The binder covered a surface of strands, helices and loops on an aspartic peptidase DDI1-type domain-containing protein from Polyporaceae, where hydrophobic patches lay among charged side chains. All structures and binding effects described here were computed, not measured.

Target sequence: MKTRARVGRRPLIPRIEDTGLTMFMTVNGLEAIVLFDSGSTSDSISPEFAKVAGCRTFELENPTQLQLGCSGSKSTISHGAQVPIRVGDTAVDVYLDVVNLDRYDVVFGTPFLRRLGVLLDFKNSVIIIQGQRFTALTPLEEDVGASRRKHVNRGNQTPSNQTPAIRSMRTRASE

Starting 65-residue minibinder: SAEERIQRQAARFALRHARILRRRGEGSPGLEAELRAGPSDREIAEFVRERYPAFYERLVRAFSQ

Computed backbone of the complex, before any changes:
Amino acid sequence: MKTRARVGRRPLIPRIEDTGLTMFMTVNGLEAIVLFDSGSTSDSISPEFAKVAGCRTFELENPTQLQLGCSGSKSTISHGAQVPIRVGDTAVDVYLDVVNLDRYDVVFGTPFLRRLGVLLDFKNSVIIIQGQRFTALTPLEEDVGASRRKHVNRGNQTPSNQTPAIRSMRTRASE
Amino acid sequence: SAEERIQRQAARFALRHARILRRRGEGSPGLEAELRAGPSDREIAEFVRERYPAFYERLVRAFSQ
Repeated sequence: MKTRARVGRRPLIPRIEDTGLTMFMTVNGLEAIVLFDSGSTSDSISPEFAKVAGCRTFELENPTQLQLGCSGSKSTISHGAQVPIRVGDTAVDVYLDVVNLDRYDVVFGTPFLRRLGVLLDFKNSVIIIQGQRFTALTPLEEDVGASRRKHVNRGNQTPSNQTPAIRSMRTRASE
Repeated sequence: SAEERIQRQAARFALRHARILRRRGEGSPGLEAELRAGPSDREIAEFVRERYPAFYERLVRAFSQ
């Protein structure tokens, strides 16, 4: 009788198949990277982004358990925020649980998806919100400065306003 | 450190801004690549402090303990 432990390699998953549908939208006046997650039964915001955007958070009278995605992942939620959202021609106020999030500023689950009639097109990497079409971010667009993450801090050797990228930003109006 | 976190968030802000401008057709074609390859997080933070002082003060408040 032979016995053996079976060991296998996790197959390499191409980055385009390994990413969710994400986009930018305005959350309390600051652009946020947002994930759409039909496996989440709540909408959530990271405490880090809530602070940077100046969101007003409040303590919940009855802290609750949050399940992000499919079974097995839970957090206790003690704070919430009511914030204005803008995306395309749509403007709404939404409630968000304050939850530690790894890579996203906001995660929209079933409440937002159902309320706004969101369609997720994984084939074409498109999010449709109330008839408006938005191309999802590529993995590269999500990854803030991958080569910059390896960049060593050089100190103040050159005035920043002389760098071409910085000068270009000085001449453009932000909307 | 708190200073490093502030600098990193300022750099993310600038990069997000550049991407938004590009998707609107308002940005320079190479701006994202230049931000990725050129200035340090410190250099970008100094720019954000000058150009967007109210936002920079929020970063300081959020990430300085």

At the start, binder helix 1 lay across target Phe24, Glu31 and Glu141, while helix 4 covered target Glu48, Lys51 and Val52. The middle of the binder met the target's C-terminal region. Each trial was compared with the parent, the best design up to that point.

## Trial 1: Gly38

Versus the parent, p.Gly38Leu was predicted to bind better. This loop glycine had only grazed target His151, whereas leucine rested against target Ile166 in a shifted pose. The added hydrophobic contact probably helped, and the swap was kept.

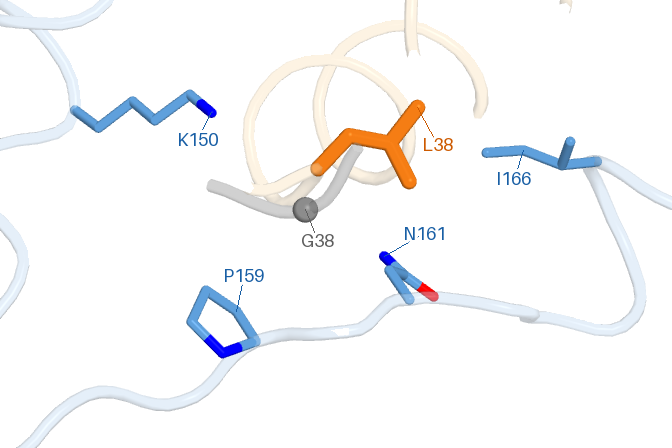
The p.Gly38Leu swap, with the old residue in gray, the new in orange, and target residues including Ile166 in blue. In every panel, a dashed line is a polar contact in that particular model; the text goes by what most predictions agree on, which may be fewer bonds.

## Trial 2: Ala37

The p.Ala37Tyr swap compromised predicted affinity. The helix 2 alanine had scarcely met the target. Tyrosine reached target Arg154, but the binder moved and its Gln9 and Glu34 lost contacts, which may have outweighed the gain.

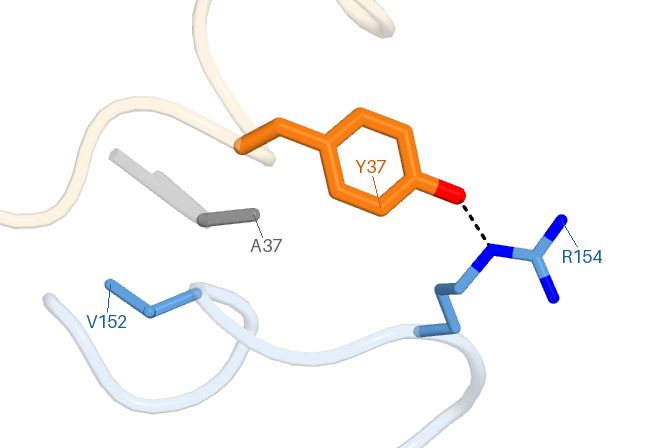
The p.Ala37Tyr swap beside target Val152 and Arg154.

## Trial 3: Arg23

With p.Arg23His present, the binder's modelled hold loosened greatly. This helix 1 arginine had paired with target Glu141, touched target Leu137 and hydrogen-bonded to the backbone of target Thr135. The variant could not be placed reliably, perhaps because histidine is shorter and mostly uncharged.

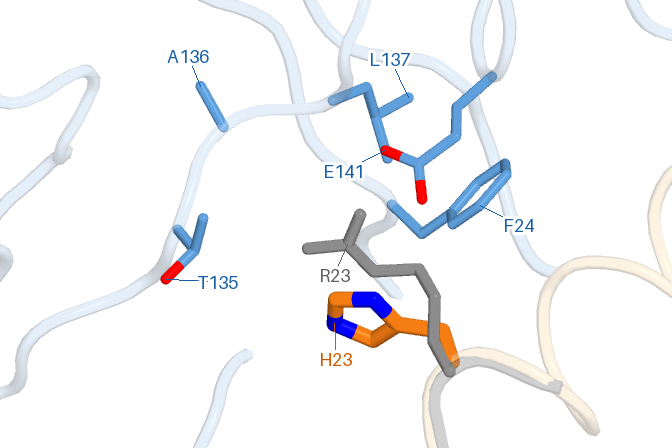
The p.Arg23His swap with target Thr135, Leu137 and Glu141.

## Trial 4: Ala37

Compared with the parent, p.Ala37Ile was predicted to bind far worse. No trustworthy pose emerged, and alanine's faint contacts did not explain why. Together with the tyrosine result, this suggested that the position suited a small residue.

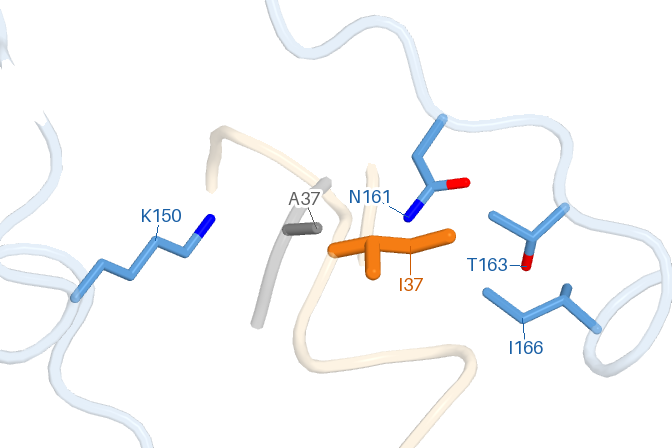
The p.Ala37Ile swap near target Lys150 and Asn161.

## Trial 5: Leu59

The p.Leu59Lys swap severely compromised computed affinity. Leucine in helix 4 had leaned on target Val52, while the lysine variant's placement was uncertain. Burying a charge against that nonpolar patch was probably costly.

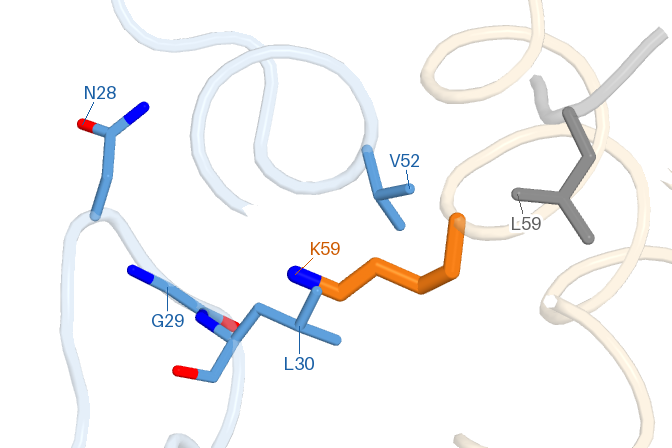
The p.Leu59Lys swap beside target Leu30 and Val52.

## Trial 6: Arg51

With p.Arg51Pro in place, the binder's hold was expected to loosen sharply. Arginine had only skimmed the target's C-terminal region, yet the variant had no dependable pose. Proline lacks a backbone amide hydrogen and may have disrupted helix 3.

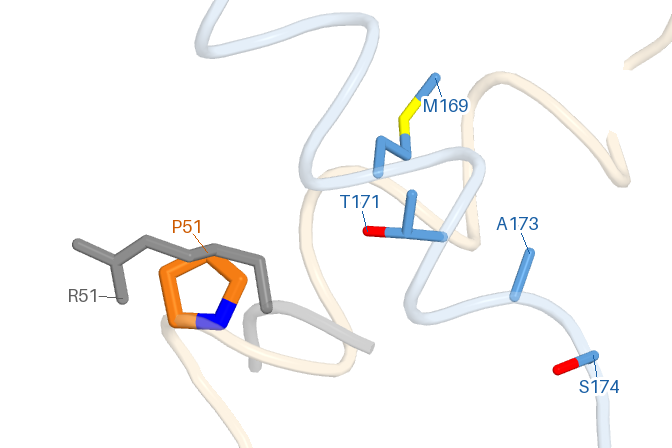
The p.Arg51Pro swap near target Met169 and Thr171.

## Trial 7: Leu38

Against the parent, p.Leu38Phe bound worse in the prediction. Leucine's contact with target Ile166 disappeared, and phenylalanine found no lasting partner as the binder shifted. The rigid ring apparently fitted this loop site less well.

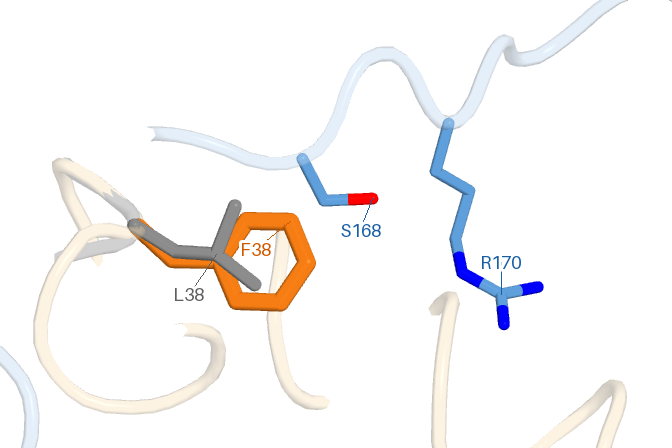
The p.Leu38Phe swap with target Ser168 and Arg170.

## Trial 8: Glu34

The p.Glu34Arg swap lowered predicted affinity. This helix 2 glutamate had hydrogen-bonded to target Thr163 and the backbone of target Ile166. Arginine made no stable contact in the altered pose, plausibly because its side chain donates hydrogen bonds where glutamate accepts them.

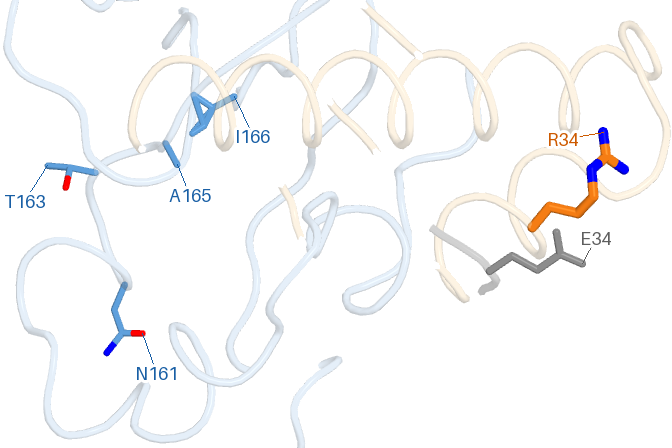
The p.Glu34Arg swap beside target Thr163, Ala165 and Ile166.

## Trial 9: Ala62

Once p.Ala62Gly was present, the computed hold became far looser. Alanine had sat against target Lys51, and the variant could not be positioned with confidence. Glycine removed the contacting methyl group and may also have frayed helix 4.

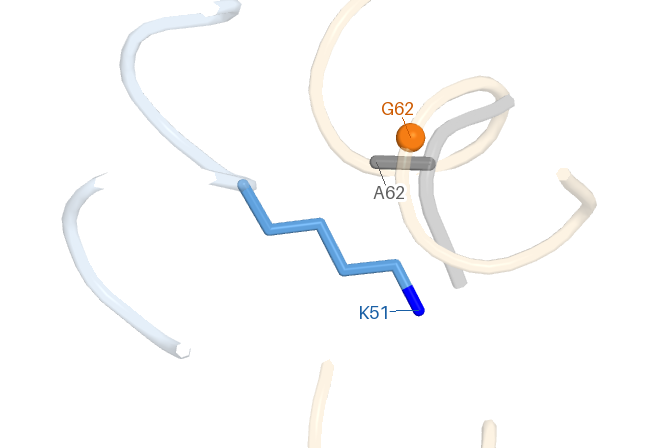
The p.Ala62Gly swap beside target Lys51.

## Trial 10: Arg12, Phe13, Leu38 and Glu46

Versus the parent, p.Arg12Tyr + p.Phe13Gln + p.Leu38Arg + p.Glu46Asp was predicted to bind far worse. Binder Arg12 had formed a salt bridge with target Asp105, and binder Phe13 and Leu38 had met target Leu30 and Ile166, respectively. Binder Glu46 had no regular partner. No reliable pose remained, and no single swap could be blamed.

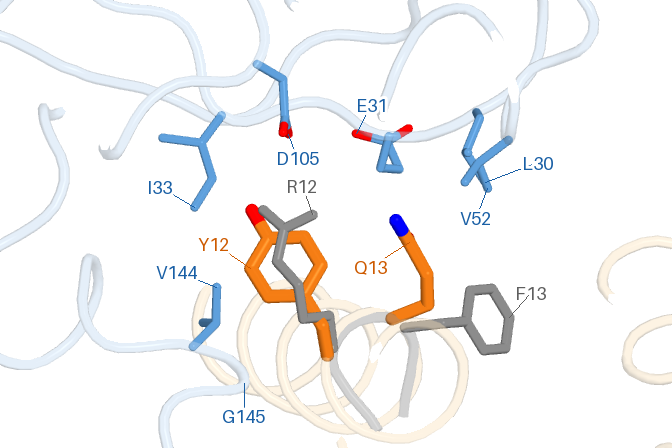
The p.Arg12Tyr + p.Phe13Gln swaps with target Leu30, Asp105 and Gly145.

## Trial 11: Leu15

The p.Leu15Phe swap boosted modelled affinity. Leucine in helix 1 had merely brushed target Gly145, whereas the ring spread across target Val144, Gly145 and Arg148. The pose shifted, and binder Arg5 and Arg8 gained salt bridges to target Glu48. Both effects may have helped, and this variant became the parent.

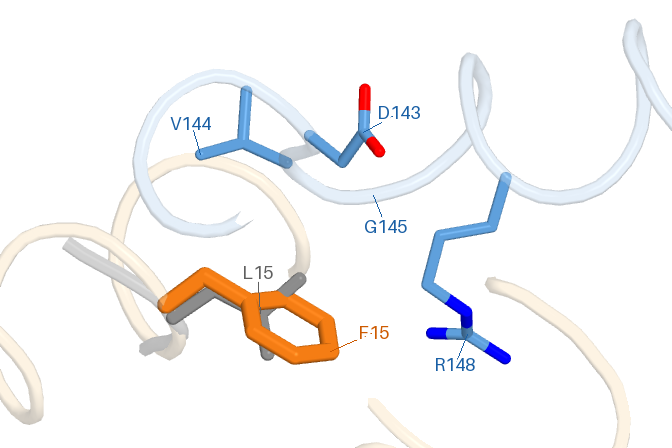
The p.Leu15Phe swap with target Val144, Gly145 and Arg148.

## Trial 12: Phe63

With p.Phe63His present, the predicted hold loosened greatly. Phenylalanine in helix 4 had covered target Glu48, Lys51 and Val52, but histidine hardly reached the valine. The smaller, more polar ring probably buried too little of this patch.

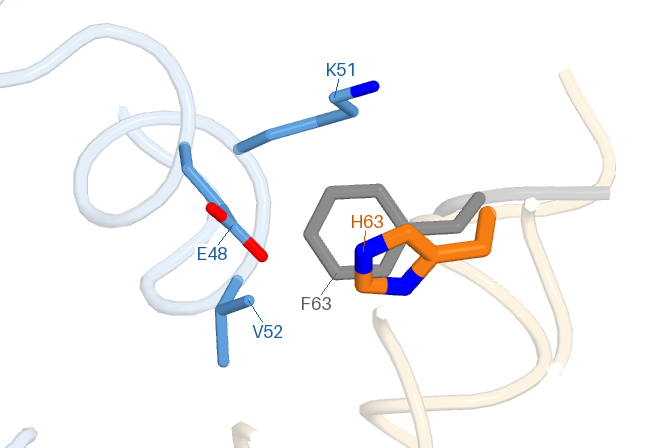
The p.Phe63His swap beside target Glu48, Lys51 and Val52.

## Trial 13: Phe15, His17, Arg19 and Arg36

Relative to the parent, p.Phe15Leu + p.His17Arg + p.Arg19Leu + p.Arg36Leu was computed to bind better. In a shifted pose, the restored binder Leu15 touched target Val144 and Ser147. Binder Arg17 formed a salt bridge with target Glu31, where histidine had lacked a partner.

Binder Leu19 gave up arginine's hydrogen bonds to the target backbone but stayed against target Phe24 and Glu141 and added target Val144. Binder Leu36 also met that valine, replacing an arginine that had lain close to target Arg148. Less charge repulsion, more hydrophobic burial and the new salt bridge could each have contributed. All four swaps were carried forward.

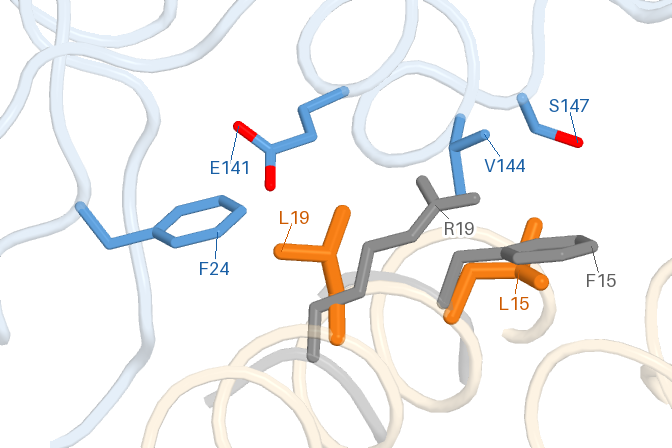
The p.Arg19Leu + p.Phe15Leu swaps with target Phe24, Glu141, Val144 and Ser147.

## Trial 14: Ile20 and Arg58

The p.Ile20Leu + p.Arg58Leu pair left predicted affinity about the same. Binder Leu20 preserved isoleucine's contacts with target Phe24 and Glu31, while binder Leu58 lost hydrogen bonds to the backbone of target Val52 and Ala53. New bonds from the binder backbone to target Arg149 may have compensated. Neither swap was kept.

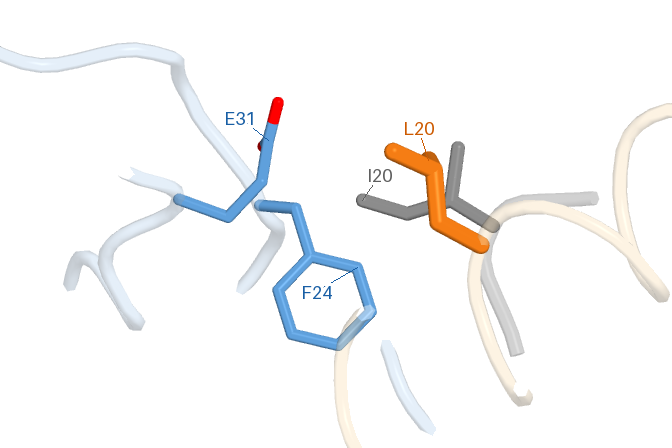
The p.Ile20Leu swap beside target Phe24 and Glu31.

## Trial 15: Arg16

With p.Arg16Gln in place, the modelled hold loosened. Glutamine still met target Phe24 and Gly145, but lost arginine's contacts with target Glu31 and Ile33 and its salt bridge to target Asp105. Binder Arg12 took over that bridge, apparently without making up for the missing reach and charge.

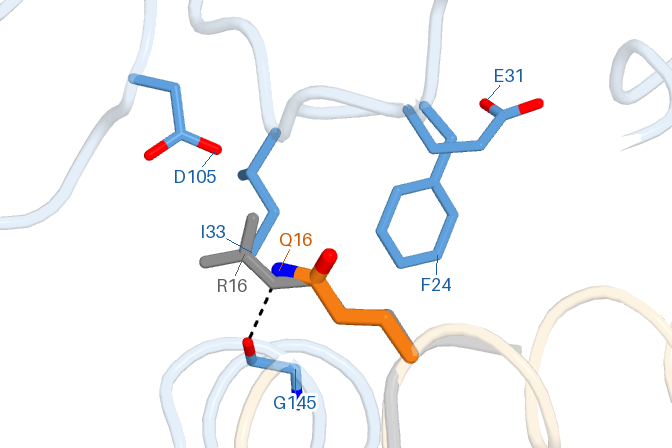
The p.Arg16Gln swap with target Phe24, Glu31, Ile33 and Asp105.

## Trial 16: Phe47

Versus the parent, p.Phe47Leu was predicted to bind about equally well. Neither side chain consistently reached the target from helix 3, which may explain the tolerance despite a shifted pose and contacts lost elsewhere. The parent was retained.

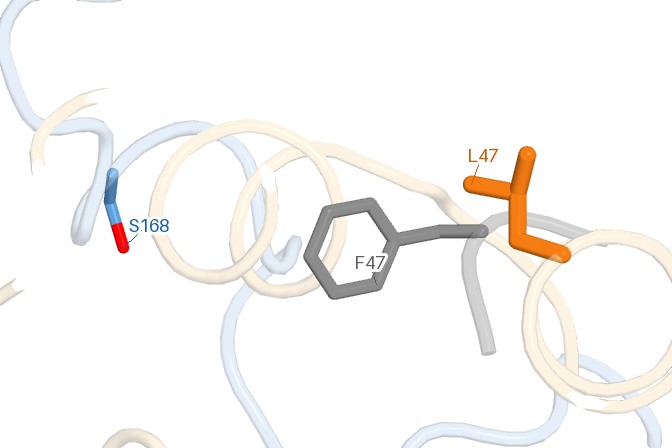
The p.Phe47Leu swap near target Ser168.

## Trial 17: Arg51

The p.Arg51Asp swap essentially spared computed affinity. Arginine had lacked a steady partner, and aspartate's new salt bridge with target Arg170 brought no clear benefit, so it was not kept. This tolerance suggested that proline had earlier harmed the helix itself.

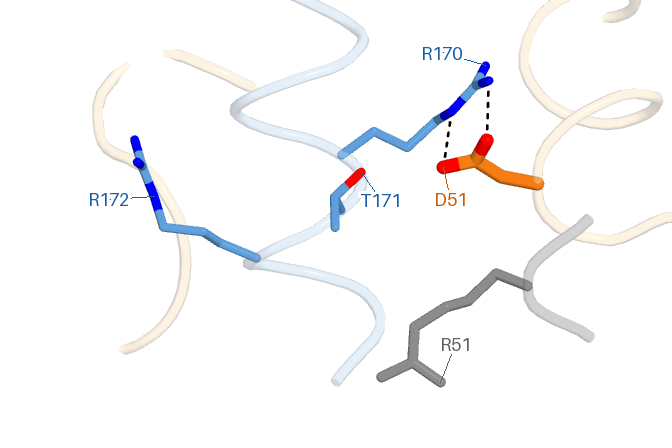
The p.Arg51Asp swap beside target Arg170 and Arg172.

## Trial 18: Glu32 and Phe63

With p.Glu32Leu + p.Phe63Tyr present, the binder's hold was predicted to tighten. Binder position 32 only grazed target Val144, before and after. Binder Tyr63 kept the ring's contacts with target Glu48 and Val52, added target Lys51 and hydrogen-bonded to the glutamate, although binder Gln9 and Arg22 lost contacts. The hydroxyl offered a plausible explanation, but neither swap was tried alone. Both were kept.

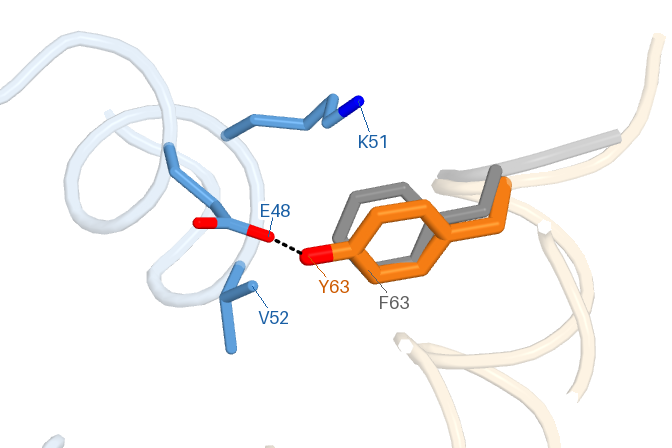
The p.Phe63Tyr swap beside target Glu48, Lys51 and Val52.

## What the predictions favored

The best design came from trial 18. It had a confidently modelled interface and was predicted to bind far better than the start, from which it differed by p.His17Arg + p.Arg19Leu + p.Glu32Leu + p.Arg36Leu + p.Gly38Leu + p.Phe63Tyr.

Final sequence: SAEERIQRQAARFALRRALILRRRGEGSPGLLAELLALPSDREIAEFVRERYPAFYERLVRAYSQ

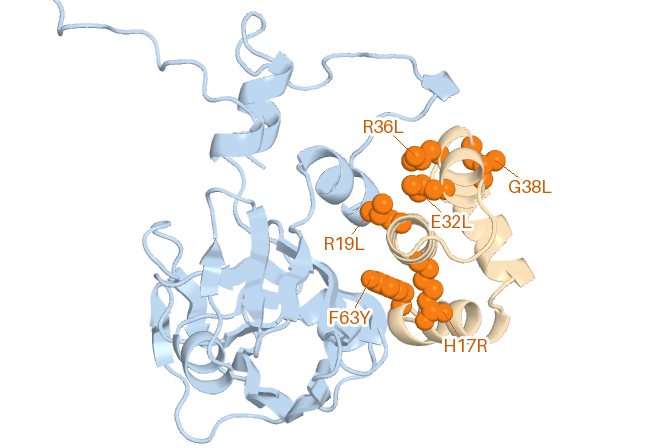
The final complex, with the target pale blue, the binder pale orange and side chains that differ from the start as orange spheres.

Binder helices 1 and 4 carried most of the interface. On helix 1, the predictions favored arginines at positions 16 and 23, long enough to pair with target Asp105 and Glu141 while bonding to the target backbone. Arginine at 17, facing target Glu31, and leucines at 15, 19 and 36, around target Phe24 and Val144, were favored as a group. Helix 4 did best with leucine at 59, alanine at 62 and a large aromatic ring at 63, together covering target Glu48, Lys51 and Val52.

In the binder's middle, earlier poses favored Glu34, Ala37 and Leu38, though none held a steady contact in the final complex. The predictions argued against shortening the arginines at 16 and 23, adding bulk at 37, placing lysine or histidine against target Val52, and putting proline or glycine into the binder's last two helices.